The target is TsaE, a bacterial protein of tRNA threonylcarbamoyladenosine biosynthesis: MILKNERAALSAGARIAGLLRAGDVITLRGPLAAGKTTLVRGLLGELGHQGDVPSPSFAIVQPYDALEPPVWHVDLYRLEDASEIDELGLDDIRAEGVLIIEWPEHGPSGAWPEALALSLEMRPDGARALTAQVPEAWEGRWPLQ

The starting binder is a 63-residue minibinder: SKEKRRKRVKALTIARKVASDVVEELNRMKKEGLVDLTDNDLARIWLAVFKAVKKELMKIVNQ

Co-folded model of the target and the binder:
């Protein structure tokens, strides 16, 4: 899928939001400024979130627990050791809503095998290529309509 | 149990919100020149505050 601009990234996020189920995990790979947080902003906006969605922050887990389903935006960029992820209590949170994890490669290998694994790549023309590794739980929900 | 898990999730959410409030205030102080902290320092502080608040709240959850 080619995302021509910021509006397309916001729209892709909004379309994913309509497909979420409690217990879902989405991982987002890609370099800094690839549009990961823009996609999350589109998703949260569709669920009714008003206000800022900060791009990579020093707040490692951002709860959006007033939404339905609740969403937990996790950014592992500044994680120094994959074992620190155990302190975050993500398994308990996941049972109540949806995890969206930026920089999953800074966490343990194979931590979320059932995740919809999204990747954003920069194209030479400034567009983004969005690709997915689709788990069994997301068959029938992917690709986006 | 589901009820105990819901109490843990609530405790974790409070701990995150407290940690975020603390580092947001430190970031304002940094911008005012009152403290000398990097963004990595703020992330370390966030984690430390989160863990400290979580520890105390889990004592209540586990009563």
């Amino acid at each position: 899928m080619i995302l021509k601009n910021e509006r397309a990234a916001l729209s892709a996020g909004a379309r994913i939001a309509g497909l979420l189920r409690a217990g879902d995990v989405i991982t987002l790979r890609g370099p800094l400024a690839a549009g990961k947080t823009t996609l999350v902003r589109g998703l949260l906006g569709e669920l009714g979130h008003q206000g800022d969605v900060p791009s990579p922050s020093f707040a490692i887990v951002q709860p959006y627990d007033a939404l339905e389903p609740p969403v937990w935006h996790v950014d592992l960029y500044r994680l120094e050791d994959a074992s620190e992820i155990d302190e975050l209590g993500l398994d308990d949170i996941r049972a109540e809503g949806v995890l969206i994890i930026e920089w999953p490669e800074h966490g343990p290998s194979g931590a979320w095998p059932e995740a919809l694994a999204l990747s954003l790549e920069m194209r030479p023309d400034g567009a983004r290529a969005l690709t997915a590794q689709v788990p069994e739980a997301w068959e029938g929900r992917w690709p986006l309509q | 149990s589901k009820e105990k898990r819901r109490k843990r999730v609530k405790a974790l959410t409070i701990a995150r919100k407290v940690a975020s409030d603390v580092v947001e205030e430190l970031n304002r102080m940094k911008k005012e020149g009152l403290v000398d902290l990097t963004d990595n320092d703020l992330a370390r502080i966030w984690l430390a505050v989160f863990k400290a608040v979580k520890k105390e709240l889990m004592k209540i959850v586990n009563q």

Two binder helices lie across the site. The target offers an exposed loop around Phe58, a hydrophobic patch formed by Val61, Pro63, Trp72, Leu88 and Ile93, a basic Arg78, and an acidic rim including Glu84, Glu87, Asp92 and Glu96. All structures and binding outcomes here are computed, not measured. Each design is compared with the parent, the best binder so far, and every substitution is in the binder.

The first design changes alanine 43 to aspartate. Ala43, in the second helix, rests against target Phe58 and Arg78. The variant is predicted to bind worse and is set aside. Asp43 forms a salt bridge with Arg78 but leaves Phe58, while binder residues 39, 40 and 44 lose their polar links to that arginine. One new ion pair apparently costs more than it brings.

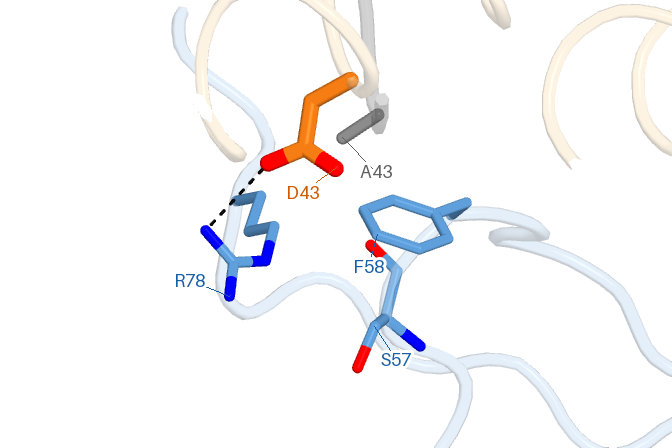
Alanine 43 to aspartate near target Phe58 and Arg78, with the old side chain gray, the new one orange and target residues blue. These views use one predicted model apiece and draw its polar contacts as dashes; only those that persist from model to model count as bonds in the text.

Next come serine 20 to asparagine and asparagine 40 to aspartate. Ser20, in the first helix, only grazes target Ala59 and Gln62, while Asn40 hydrogen-bonds to Arg78. The pair boosts predicted affinity, and this design becomes the parent. Asn20 hydrogen-bonds to target Gln62 and the Val61 backbone, and Asp40 makes a salt bridge with Arg78. Longer reach, complementary charge or both could be responsible.

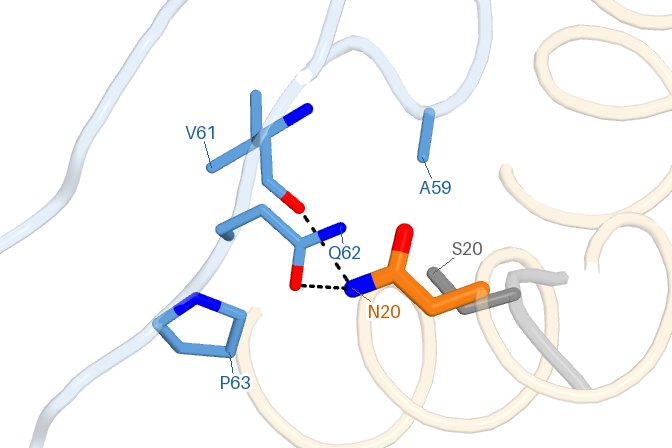
Serine 20 to asparagine, with target Ala59, Val61, Gln62 and Pro63.

Phenylalanine 50 to leucine alters a residue lying against target Leu88. Modelled binding is equivalent, so the parent stays. Leucine keeps the contact, suggesting that a hydrophobic side chain serves here without an aromatic ring.

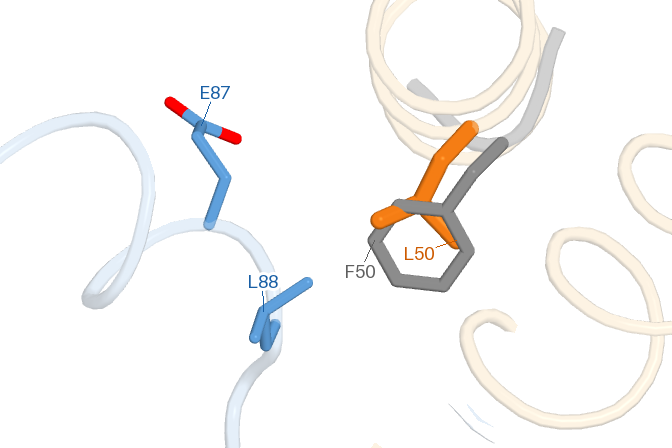
Phenylalanine 50 to leucine, beside target Glu87 and Leu88.

Valine 23 to tyrosine is paired with aspartate 40 to glycine. Val23 touches target Phe58 and Ala59, and Asp40 pairs with Arg78. With both applied, binding is expected to fall sharply, and neither is kept. Tyr23 meets the same partners, but Gly40 gives up the salt bridge, and binder Lys17 loses target Pro63 and Asp65. Extra bulk, lost charge and glycine's poor helix propensity may each contribute.

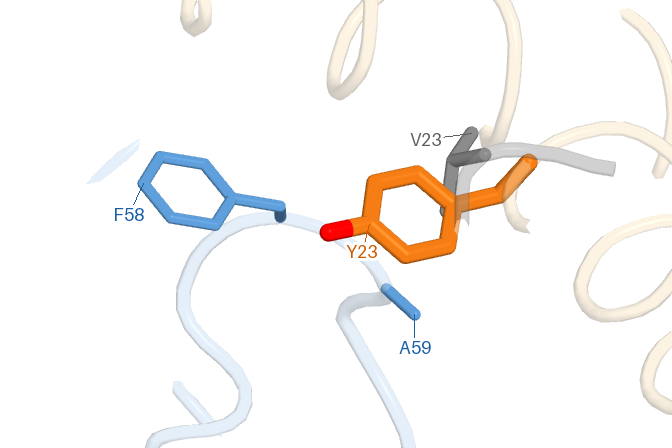
Valine 23 to tyrosine, with target Phe58 and Ala59.

Arginine 8 to tyrosine replaces a first-helix residue that forms a salt bridge with target Asp92. Computed affinity decreases, and arginine stays. Tyr8 merely leans on Asp92, and binder Arg5 switches its salt bridge there from Glu96. A neutral ring seems a poorer partner for this carboxylate.

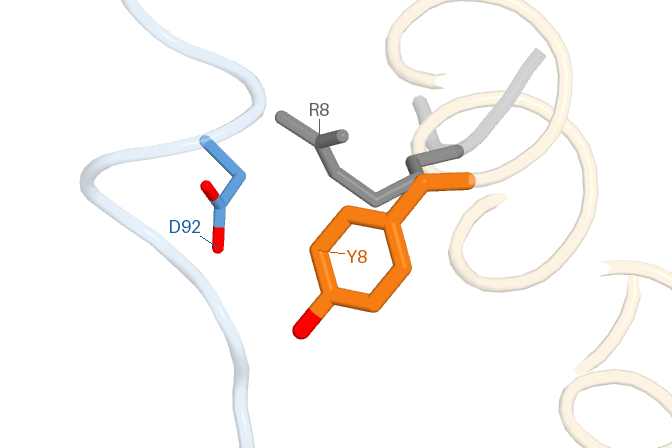
Arginine 8 to tyrosine, facing target Asp92.

The next design combines leucine 42 to lysine with lysine 51 to threonine. Leu42 sits against target Phe58, and Lys51 against Glu87. There is reason to expect much weaker binding, so both are dropped. Lys42 still meets Phe58, Thr51 scarcely reaches Glu87, and binder Arg16 loses target Leu88 and Ile93. Placing a charge at a hydrophobic contact and removing one near the acidic rim are both plausible costs.

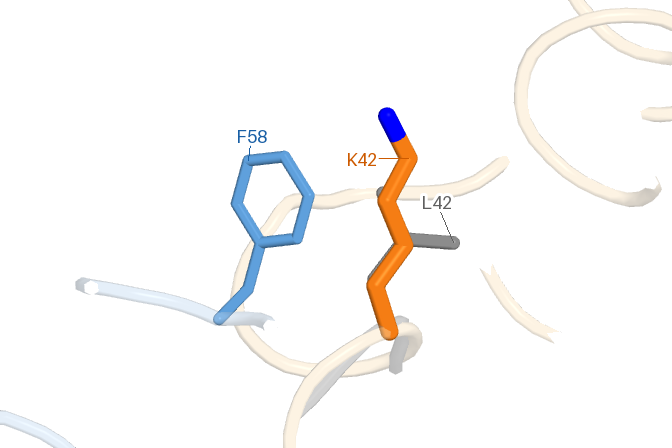
Leucine 42 to lysine, next to target Phe58.

Alanine 43 to phenylalanine returns to the small residue beside target Phe58 and Arg78. The variant is predicted to bind worse and is discarded. The ring adds contacts with target Ile60 and Leu79, but binder Thr13 and Val23 each lose one. Together with the aspartate result, this suggests a snug spot where anything larger shifts the helices.

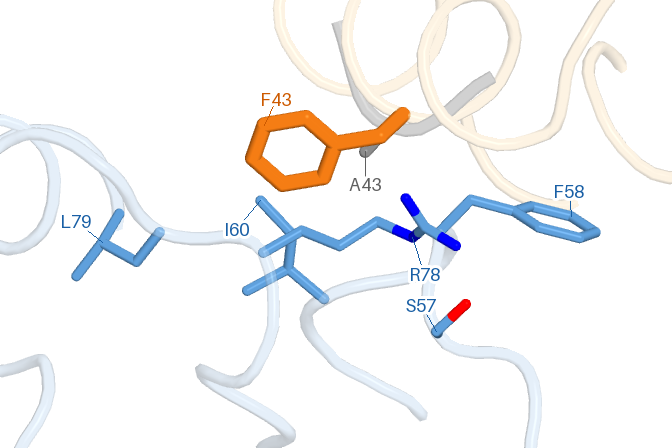
Alanine 43 to phenylalanine, among target Phe58, Ile60, Arg78 and Leu79.

Arginine 16 to phenylalanine changes the middle of the first helix, where Arg16 lies on target Val61, Pro63 and Ile93 and hydrogen-bonds to the Leu88 backbone. The substitution greatly boosts predicted affinity, giving a new parent. Phe16 keeps those three side-chain contacts and also presses against Trp72 and Leu88, while binder Thr13 gains a hydrogen bond to Trp72. The ring probably fills this hydrophobic patch without the cost of stripping water from a charge.

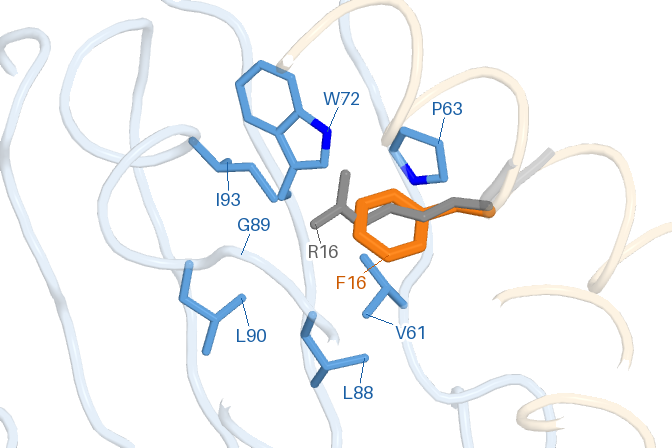
Arginine 16 to phenylalanine, with target Val61, Pro63, Trp72, Leu88 and Ile93.

Phenylalanine 16 to valine comes with arginine 44 to proline. Phe16 covers the hydrophobic patch, and Arg44 bonds to target Glu84 and the Arg78 backbone. The modelled result is worse, so the parent stands. Val16 reaches only Val61 and Pro63, and Pro44 makes no lasting contact. Valine may underfill the patch, and proline may distort the second helix.

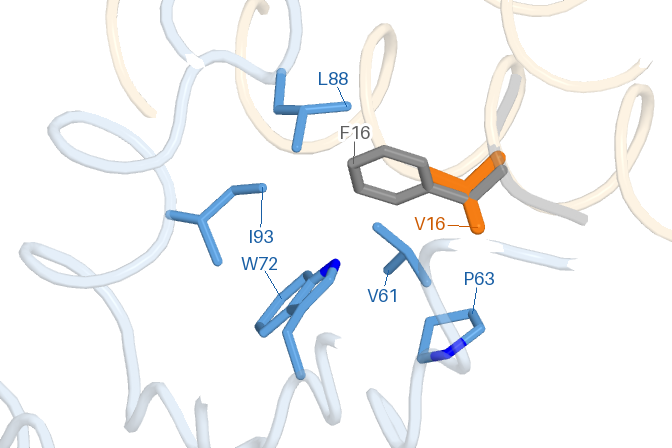
Phenylalanine 16 to valine, with target Val61, Pro63, Trp72, Leu88 and Ile93.

Arginine 6 to valine acts near the binder's N-terminus, where Arg6 pairs with target Glu96. Binding is expected to stay flat, and the parent is retained. Valine hardly touches Glu96, so this salt bridge seems dispensable, perhaps because binder Arg5 also serves that glutamate.

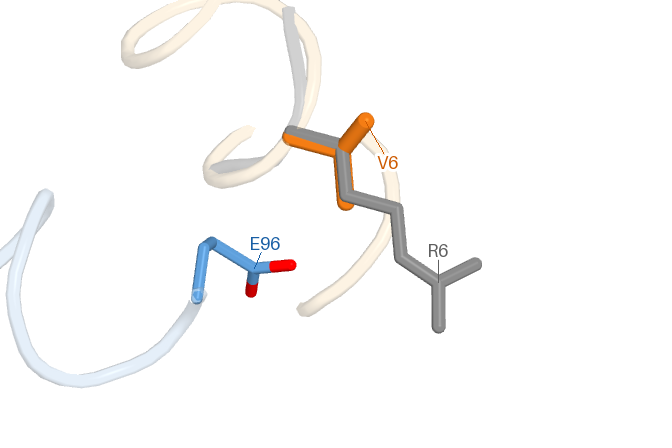
Arginine 6 to valine, near target Glu96.

Arginine 5 to asparagine accompanies lysine 54 to serine. Arg5 touches target Asp92 and Ala95 and pairs with Glu96, while Lys54 bonds to the side chain and backbone of Glu87. Computed affinity is maintained, leaving the parent in place. Asn5 hydrogen-bonds to Glu96 and the Asp92 backbone. Ser54 loses contact, but binder Lys51 takes over the Glu87 salt bridge, which may compensate.

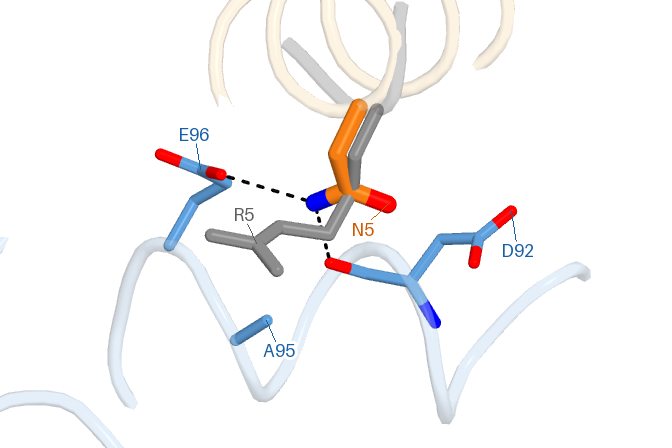
Arginine 5 to asparagine, with target Asp92, Ala95 and Glu96.

Another design makes phenylalanine 16 to asparagine and asparagine 20 to isoleucine. Phe16 occupies the hydrophobic patch, and Asn20 hydrogen-bonds to target Val61 and Gln62. There is reason to expect weaker binding, and neither carries forward. Asn16 loses Trp72, Leu88 and Ile93, just as valine did, and Ile20 touches Gln62 without hydrogen bonding. The result fits a need for hydrophobic bulk at 16, though position 20 may share the blame.

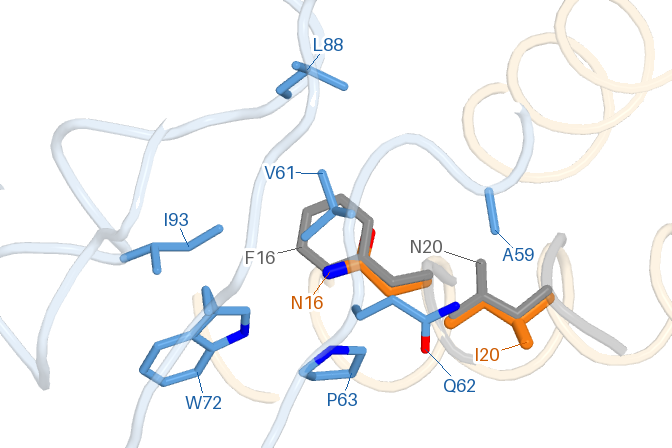
Phenylalanine 16 to asparagine and asparagine 20 to isoleucine, with target Val61, Gln62, Pro63, Trp72, Leu88 and Ile93.

Lysine 7 to glutamate and aspartate 21 to glutamate alter first-helix residues with no stable target contact. The variant is predicted to bind about as well as the parent, which stays. Neither glutamate engages the target, which likely explains why even a charge reversal is tolerated.

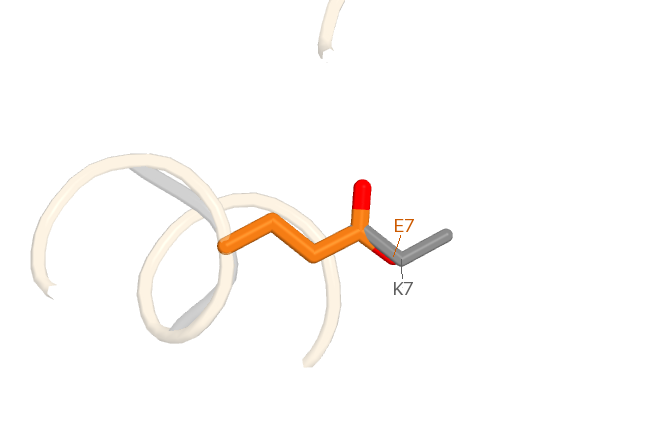
Lysine 7 to glutamate, with no target residue close enough to draw.

Valine 9 to lysine is tested with leucine 47 to glutamine. Val9 nestles against target Trp72, Asp92, Ile93 and Glu96, and Leu47 touches Glu84. The pair compromises predicted affinity and is set aside. Lys9 forms a salt bridge with Glu96 as binder Arg5 loses its own, and Gln47 shifts to target Ile60 and Leu79. Both put polar groups beside hydrophobic residues, and either could be costly.

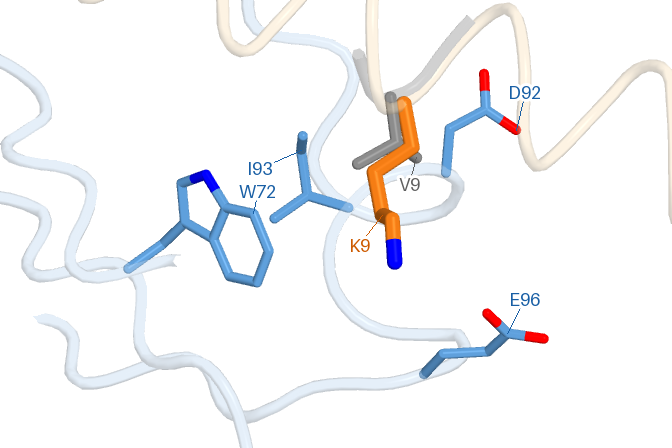
Valine 9 to lysine, with target Trp72, Asp92, Ile93 and Glu96.

Leucine 12 to glutamate changes a residue resting on target Gly89 and Ile93. Modelled binding is equivalent, and the parent is kept. Glu12 gives up that packing and sits near the like-charged Asp92, so the contacts do not explain the tolerance.

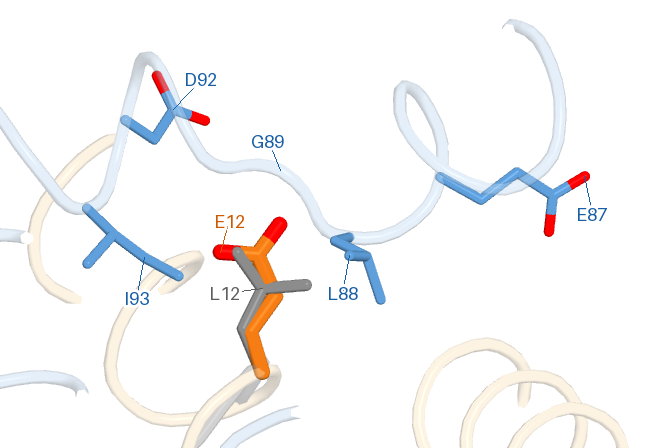
Leucine 12 to glutamate, near target Gly89, Asp92 and Ile93.

Aspartate 40 to glutamate lengthens a residue paired with target Arg78. Binding is expected to hold steady, so aspartate remains. Glu40 preserves the salt bridge, suggesting that either carboxylate can reach the flexible arginine.

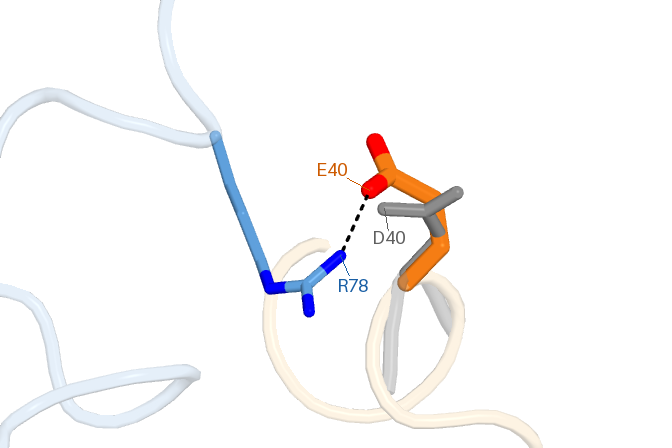
Aspartate 40 to glutamate, facing target Arg78.

Asparagine 20 to aspartate alters the residue hydrogen-bonded to target Gln62 and the Val61 backbone. Computed affinity is maintained, and the parent is unchanged. Asp20 touches Gln62 but makes neither bond, and binder Arg44 loses its links to Arg78 and Glu84. The asparagine's hydrogen bonds therefore look less important than the structure implies.

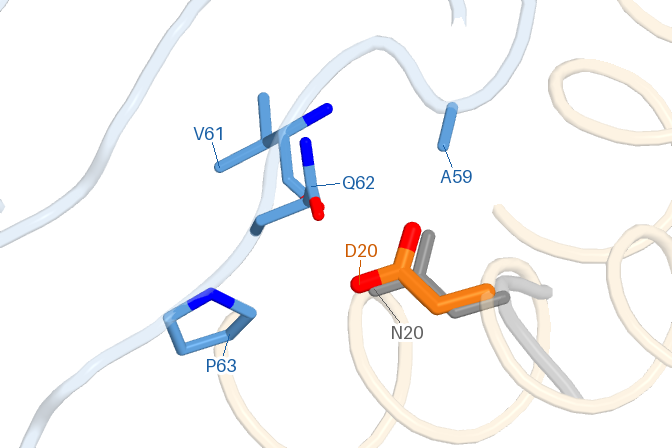
Asparagine 20 to aspartate, with target Ala59, Val61, Gln62 and Pro63.

Arginine 44 to lysine keeps the charge of a residue bonded to target Glu84 and the Arg78 backbone. There is reason to expect neither stronger nor weaker binding, and arginine stays. Lys44 holds no consistent contact, so those bonds appear to add little.

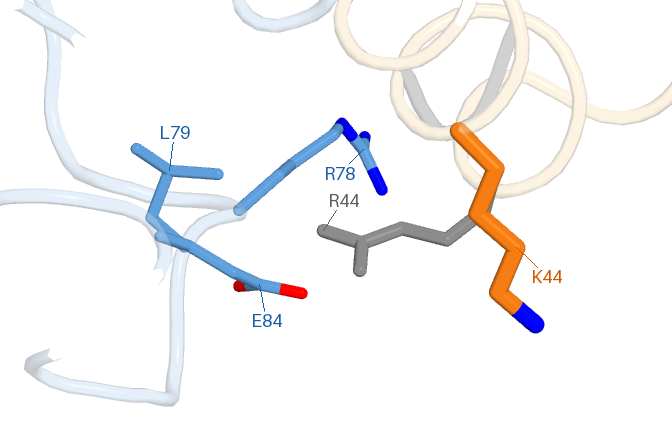
Arginine 44 to lysine, near target Arg78, Leu79 and Glu84.

The best design carries arginine 16 to phenylalanine, serine 20 to asparagine and asparagine 40 to aspartate. It has a confidently modelled interface and is predicted to bind far better than the starting binder: SKEKRRKRVKALTIAFKVANDVVEELNRMKKEGLVDLTDDDLARIWLAVFKAVKKELMKIVNQ

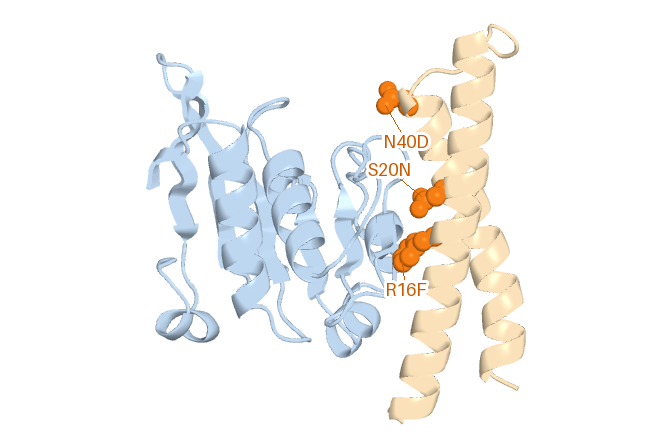
The final complex, with the target pale blue, the binder pale orange and side chains that differ from the start as orange spheres.

Above all, the predictions favor a large hydrophobic side chain, here phenylalanine, at binder position 16, covering target Val61, Pro63, Trp72, Leu88 and Ile93. They also favor a small alanine at 43 beside target Phe58 and arginine at 8 opposite Asp92. Asparagine at 20 and aspartate at 40 help as a pair, though aspartate at 20 or glutamate at 40 does about as well. Phenylalanine or leucine suits 50, and several outer salt bridges, from positions 5, 6, 44 and 54, appear replaceable.

The predictions disfavor bulk or negative charge at 43 and an aromatic replacement at 8. With less certainty, since these were tested only in pairs, they argue against smaller residues at 16, lysine at 9 or 42, tyrosine at 23, glutamine at 47, threonine at 51, and glycine or proline in the second helix.